# Fitting a minibinder to the helical surface of RecX

A binder for this site on the regulatory protein RecX, from Aureicoccus marinus, has to cope with mixed chemistry. Acidic and basic side chains lie among tyrosines, a tryptophan and small nonpolar patches. Covering such a surface can shield oily groups from water, but it can also strip water from charges that then need a partner.

Target sequence: MTFNRPTYTLEEALKKAENYCAYQERCHQEVRQKLIEMRMIPEAIDHILGHLIAEGYLNEGRFTEQFVLGKFRHKGWGKNRLRQELKQRDISGLAIDRALREIDLEEYQATFHQWVEKLWRQSTGKPQANRLQKLKDGLRYRGWEPEWIYEALGDKMKS

Starting binder, 65 residues: QPPMSRKEFRRRLAEIRDNHRRAWLDYVANSSPDDDDDDAGEEEIHRQYRASVRQLIEEAEARNQ

The two are predicted to dock like this:
Amino acid sequence: MTFNRPTYTLEEALKKAENYCAYQERCHQEVRQKLIEMRMIPEAIDHILGHLIAEGYLNEGRFTEQFVLGKFRHKGWGKNRLRQELKQRDISGLAIDRALREIDLEEYQATFHQWVEKLWRQSTGKPQANRLQKLKDGLRYRGWEPEWIYEALGDKMKS
Amino acid sequence: QPPMSRKEFRRRLAEIRDNHRRAWLDYVANSSPDDDDDDAGEEEIHRQYRASVRQLIEEAEARNQ
């Protein structure tokens, strides 16, 4: 049982939550955390979340699509990292699978190879063993497929 | 001016979201993984979106007073 008092009426919290979702696509966990910080009790939080979903202010599919697009194309995250991060945000497996399916396979492969080259260039001038380790760690950190990583390492060993 | 209905607000917000999505897709299509300043351009697109949403909220508040 929490000893915190609510600082907002239900109507005030609804309006603030609507604006919070309007300013940026949000996941359910993020909105729940915001309402906890506003000291709303669990029953009010569930009511507000239900309202936001019903009115279209909060949408799991929209959030997931924007997250995937942003992280894949700009941060070079592979599907393993994207899936892990979305699971941590309590995104359903169905929404995750749908969003990841939208990534074109040829684009996915091309993005991987672009990141291989970027990371390899960043270690220019270092001993080959160090360069290979940095490439491996960078690609693993971004969640690319292990078999692709090992193939890329092998290719760099040959050059 | 008549008050802004919930339906009008959501419609206008959906338009702002659609515009943001198109700007985002254009930015991503013209970006390179090698660009070190990608975060600045991405943030500007999000800033423009937030400004449009702020204007909508302020208009709704003014009309509903």

Every structure here is computed, and every binding outcome is inferred from those models, not measured. Each design adds mutations to the best binder so far, called the parent, and is compared with it. Mutations always refer to the binder.

## Helices 1 and 3 along the target

V53D appears to compromise predicted binding severely. The parent's V53, in helix 3, rests against target A22 and Y23, while the variant cannot be placed with confidence. A likely reason is that aspartate brings a charge to a nonpolar patch with nothing to offset it.

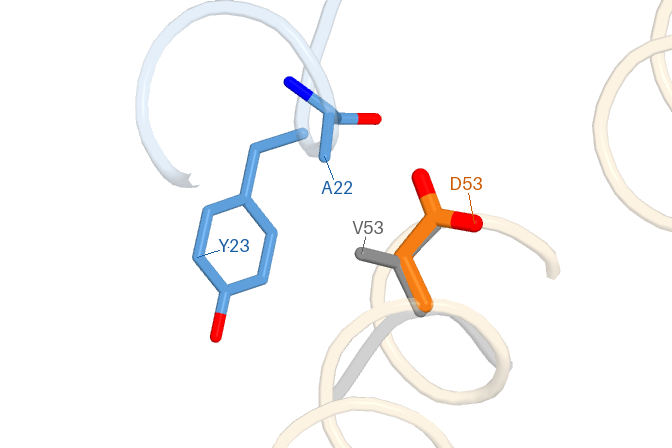
V53D near target A22 and Y23, with the variant overlaid on the parent's pose, the old side chain gray, the new one orange and target residues blue. Each close-up shows one of several predicted models, with close polar atoms joined by dashes; a bond that most other predictions lack is treated as absent in the text.

In the W24Y variant, the modelled interaction is preserved. Tyrosine lies against target L69 and G70 just as tryptophan does, so the smaller ring seems an adequate substitute at this helix 1 position. With no gain, the parent stays.

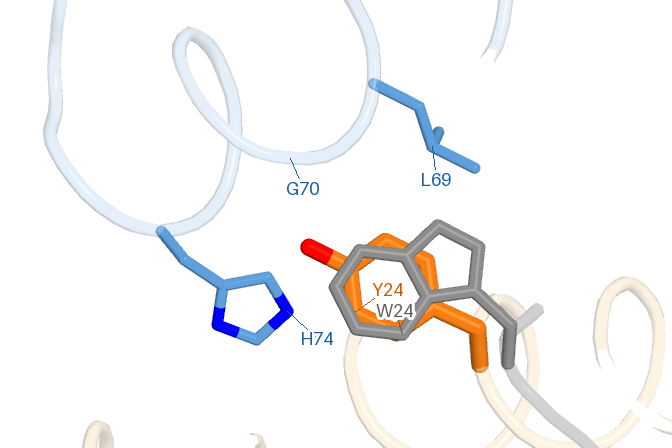
W24Y beside target L69, G70 and H74.

Set against the parent, R21Y is predicted to bind more weakly. Binder R21 in helix 1 forms a salt bridge with target E65; tyrosine offers a hydrogen bond instead and leans on target Q66. Binder R17 also loses its bridge to target E25 and its packing against target R62. The new contacts apparently do not repay the lost charge pairing.

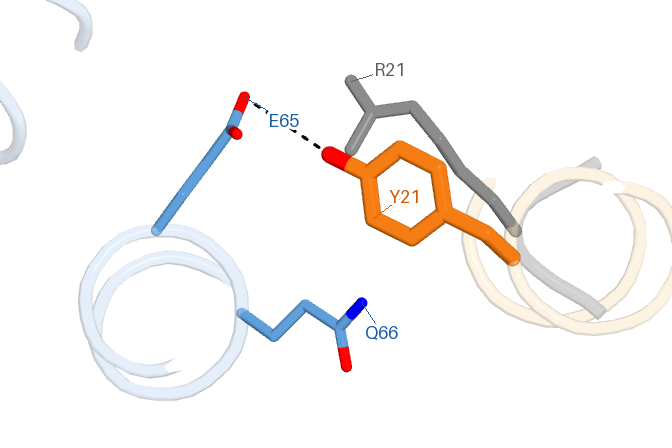
R21Y beside target E65 and Q66.

E42R+I57K appears to reduce predicted binding sharply. In the parent's helix 3, E42 only grazes target H74, while I57 sits against target N19 and Y23. The variant has no reliable pose. Lysine may spoil that packing, or arginine may be unwelcome near target K75, but the pair cannot tell us which.

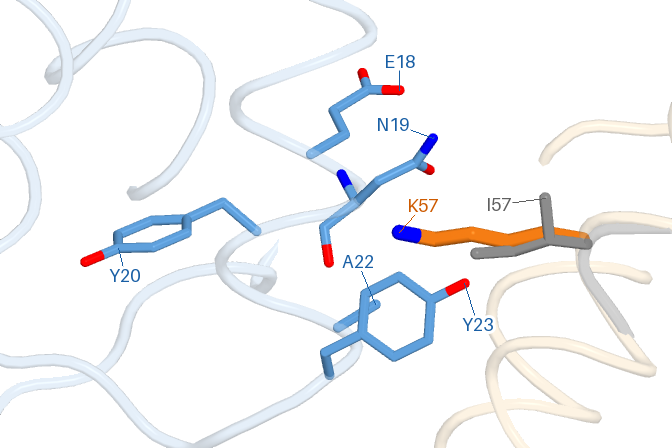
I57K, with the variant overlaid on the parent's pose, near target E18, N19, Y20, A22 and Y23.

With R50N, the computed interaction is weakened and the pose becomes uncertain. Binder R50 in helix 3 lies against target Y23. Arginine's long chain and flat tip suit an aromatic face, and asparagine is probably too short to replace them.

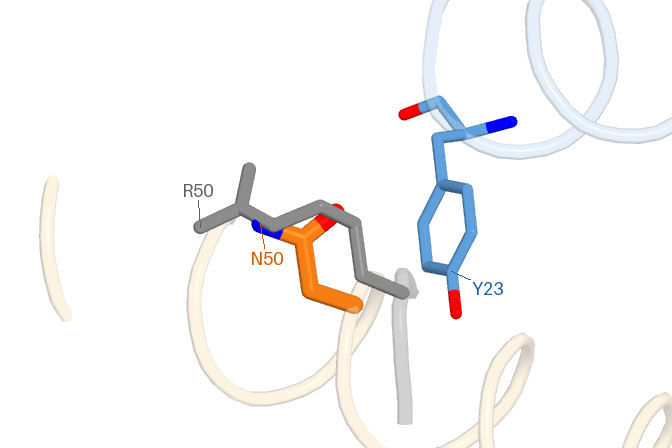
R50N beside target Y23.

Compared with the parent, F9W is expected to bind far more weakly. Binder F9 in helix 1 contacts target Y57, but no dependable pose emerges with tryptophan. The larger ring may not fit the space available.

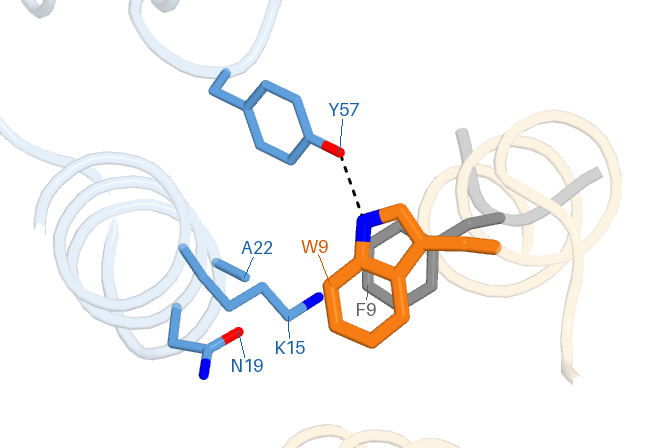
F9W among target K15, N19, A22 and Y57.

R10Y appears to impair predicted binding. Binder R10 in helix 1 packs against target E55 and Y57 and also pairs with the charge of E55. Tyrosine cannot form that salt bridge, which may explain the loss, though the variant's placement is too uncertain to say.

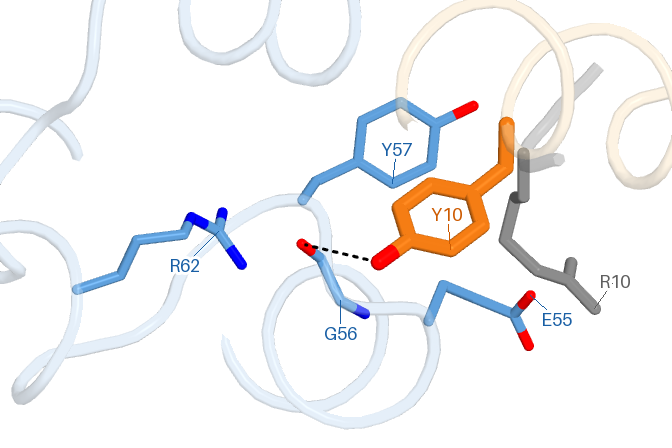
R10Y near target E55, G56, Y57 and R62.

In the H46Q variant, the modelled interaction is essentially unchanged. Binder H46 in helix 3 has no consistent partner, and glutamine merely brushes target Y23, so little is at stake in this swap. The starting binder remains the parent.

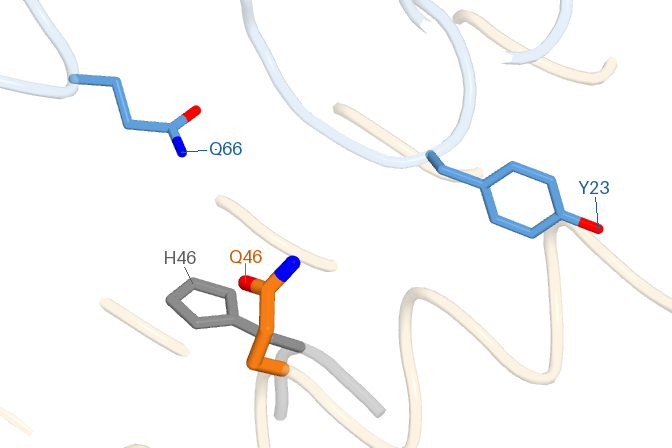
H46Q near target Y23 and Q66.

## Helix 2 and the end of helix 1

V28L+P33D and the parent are predicted to bind about equally. In helix 1, V28 touches target R73 and H74, whereas leucine touches L69 and R73. In helix 2, P33 rests on target Q114 and W115 and makes a backbone hydrogen bond to K118; aspartate keeps no steady contact. Binder Y49 also slips off target Y23. These losses do not explain the even result, and the pair is not kept.

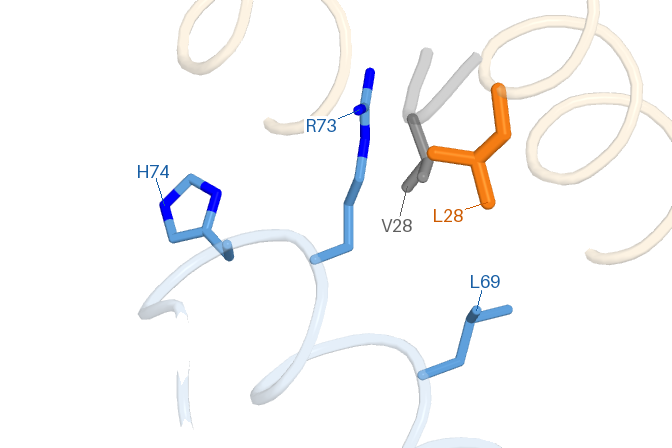
V28L beside target L69, R73 and H74.

W24M+P33I appears to boost predicted binding. Methionine only skims target L69, giving up tryptophan's packing on L69 and G70. Isoleucine retains proline's contacts with target Q114 and W115 and the backbone bond to K118. Its branched hydrocarbon may suit that surface, but the contacts show no clear source for the gain, and neither mutation can be credited alone. Both carry forward into the new parent.

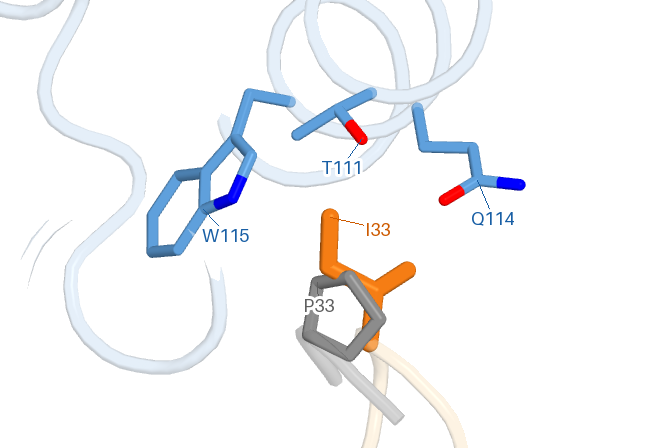
P33I beside target T111, Q114 and W115.

With D36A, the computed interaction is greatly strengthened. Binder D36 in helix 2 has no stable partner, whereas alanine nestles against target W115 and its backbone hydrogen-bonds to K75. Nearby, binder I33 gains packing on target K118, binder D34 a salt bridge to K118, and binder D37 a hydrogen bond to target Q122. Removing an unpaired charge from this run of aspartates plausibly lets the whole segment settle closer. This design becomes the parent.

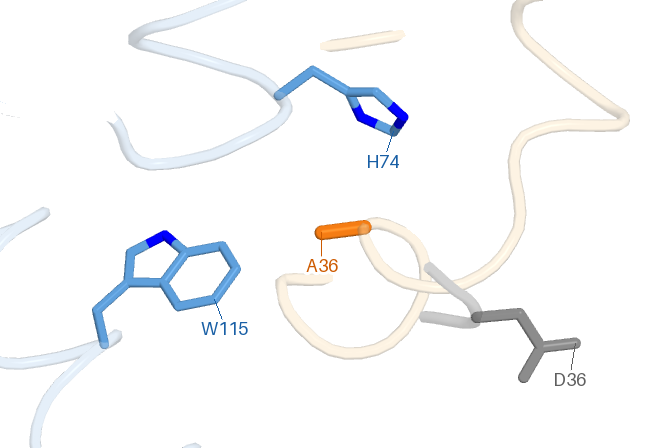
D36A near target H74 and W115, with the earlier binder overlaid on the new pose.

## The patch around target Y23 and Y57

Relative to the parent, R6Q+Y49N is predicted to bind much more weakly. In helix 1, R6 forms a salt bridge with target E18 and a hydrogen bond with H51; glutamine just grazes target E18 and Y57. In helix 3, Y49 covers target Y23 and hydrogen-bonds to the backbone of A22; asparagine hardly reaches Y23. The bridge from binder R21 to target E65 disappears too. Both shorter side chains give up contacts, so either could be responsible.

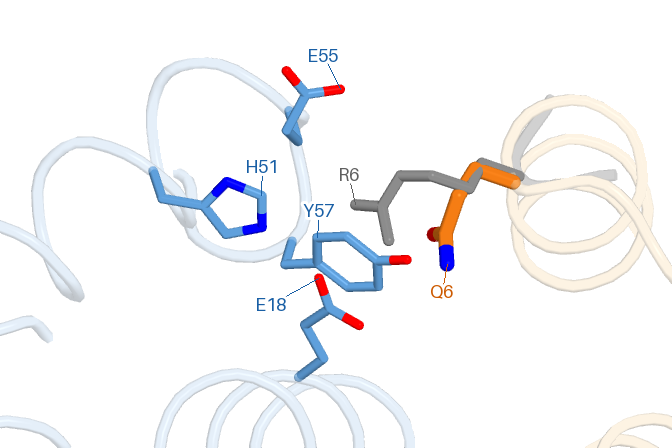
R6Q near target E18, H51, E55 and Y57.

## Around target G70, H74 and W115

E42W appears to improve predicted binding. Glutamate in helix 3 makes only glancing contact with target G70, H74 and K75, while tryptophan packs against G70 and H74. Binder M24 now settles on target Q66 and L69 as well. Glycine has no side chain, so it likely leaves room for a broad ring to lie against the target helix. E42W joins the parent.

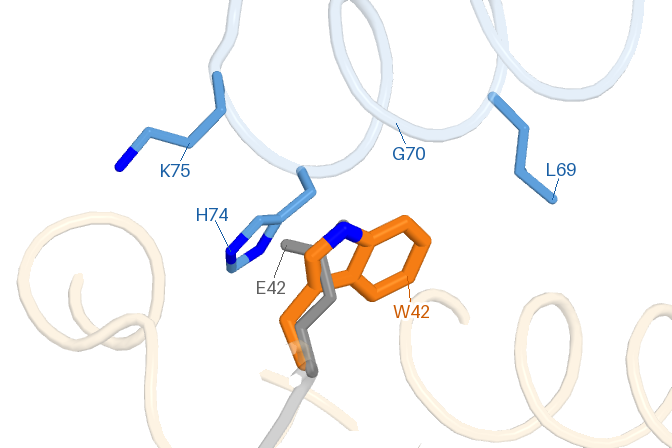
E42W beside target L69, G70, H74 and K75.

In the W42H variant, the modelled interaction is greatly weakened. Histidine still meets target H74 but leaves G70, and binder M24 loses its packing on target Q66 and L69. Binder D34 loses its salt bridge to target K118, although the binder gains backbone bonds from I33 and D34 to K118 and a bridge from D37 to target K75. The smaller, more polar ring probably covers too little surface for those gains to compensate.

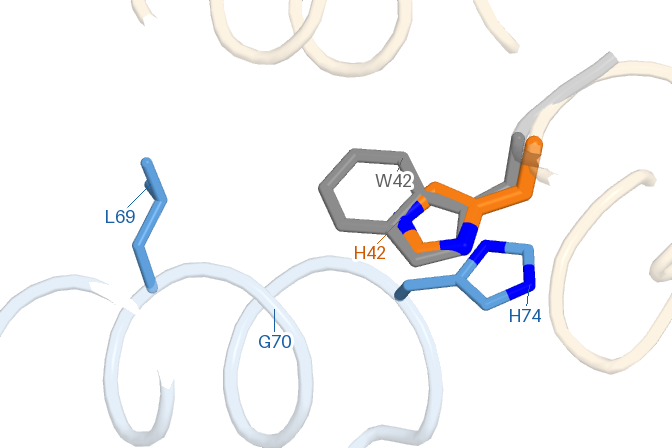
W42H beside target L69, G70 and H74.

Against the parent, M24F+I33D is expected to bind far more weakly. Phenylalanine trades methionine's contact with target Q66 for G70 and keeps L69. Aspartate only brushes target Q114, where isoleucine packs on Q114, W115 and K118. Binder A36 also loses its hold on target K75 and W115. Disruption of helix 2 is a plausible cause, but the mutations are not separated, and D33 was tolerated alongside V28L before A36 was present.

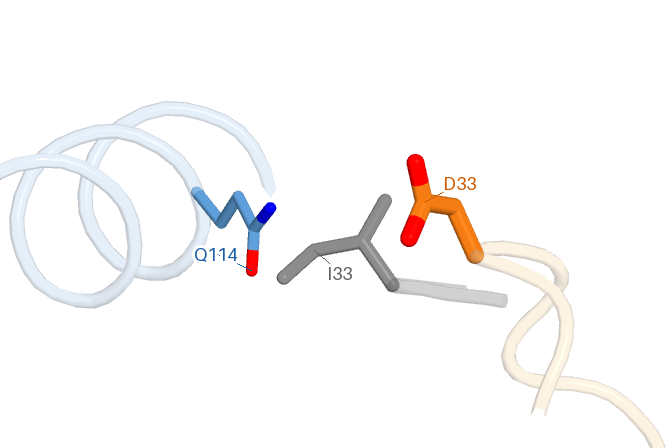
I33D near target Q114, with the earlier binder overlaid on the new pose.

V28D appears to lower predicted binding. In this parent, V28 packs on target L69 and R73. Aspartate keeps R73 and forms a salt bridge with it, but leaves L69. Binder I33 gains a backbone bond to target K118, while the bridge from binder D34 to K118 and the bond from binder A36 to target K75 are lost. The new charge pair seems worth less than what it displaces, and the parent stays.

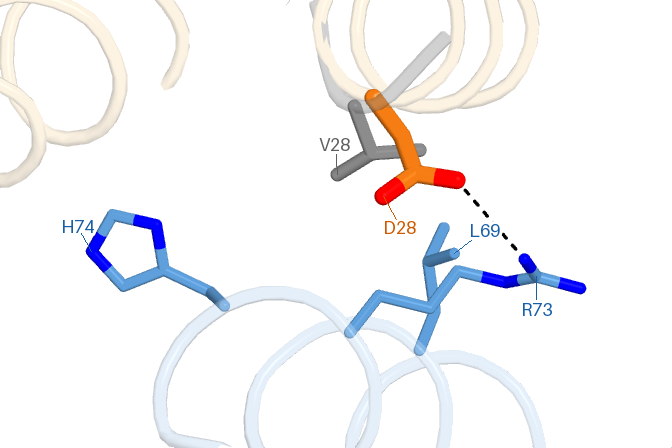
V28D beside target L69, R73 and H74.

## The whole interface

The best design is W24M+P33I+D36A+E42W. Its modelled interface is confident, and it is predicted to bind far better than the starting binder.

Final sequence: QPPMSRKEFRRRLAEIRDNHRRAMLDYVANSSIDDADDDAGWEEIHRQYRASVRQLIEEAEARNQ

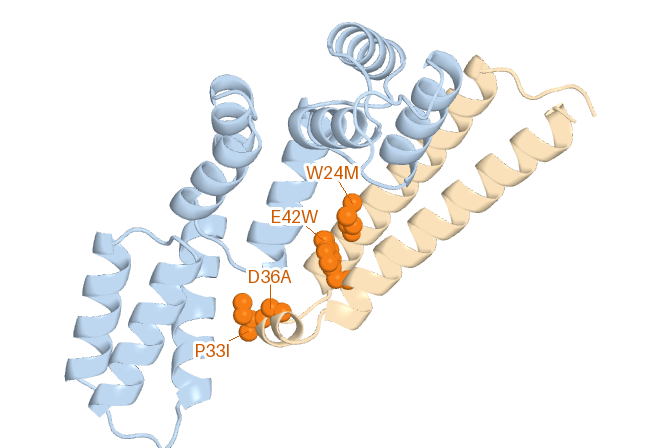
The final complex, with the target pale blue, the binder pale orange and the side chains that differ from the start as orange spheres.

The predictions favor a binder that covers the target's aromatic and nonpolar patches and pairs with the charges around them. Binder F9 and L13 sit on target Y57, while binder Y49, R50, V53 and I57 gather around target Y23. Phenylalanine is preferred to tryptophan at binder position 9, valine to aspartate at 53, and a long side chain at 50. Binder arginines 6, 10, 17 and 21 meet target E18, E55, E25 and E65 respectively, and are best kept.

Further along, the models favor a broad tryptophan at binder position 42 over target G70 and H74, and a nonpolar residue at 28 beside target L69. Binder position 24 accepts more than one side chain, with methionine in the best design. Against target W115, that design places I33 and a small, neutral A36, leaving binder D34, D37 and D39 to pair with target K118, R121 and K75. The predictions argue against placing charge on nonpolar patches, shrinking W42 to histidine, and replacing salt-bridging arginines with neutral residues.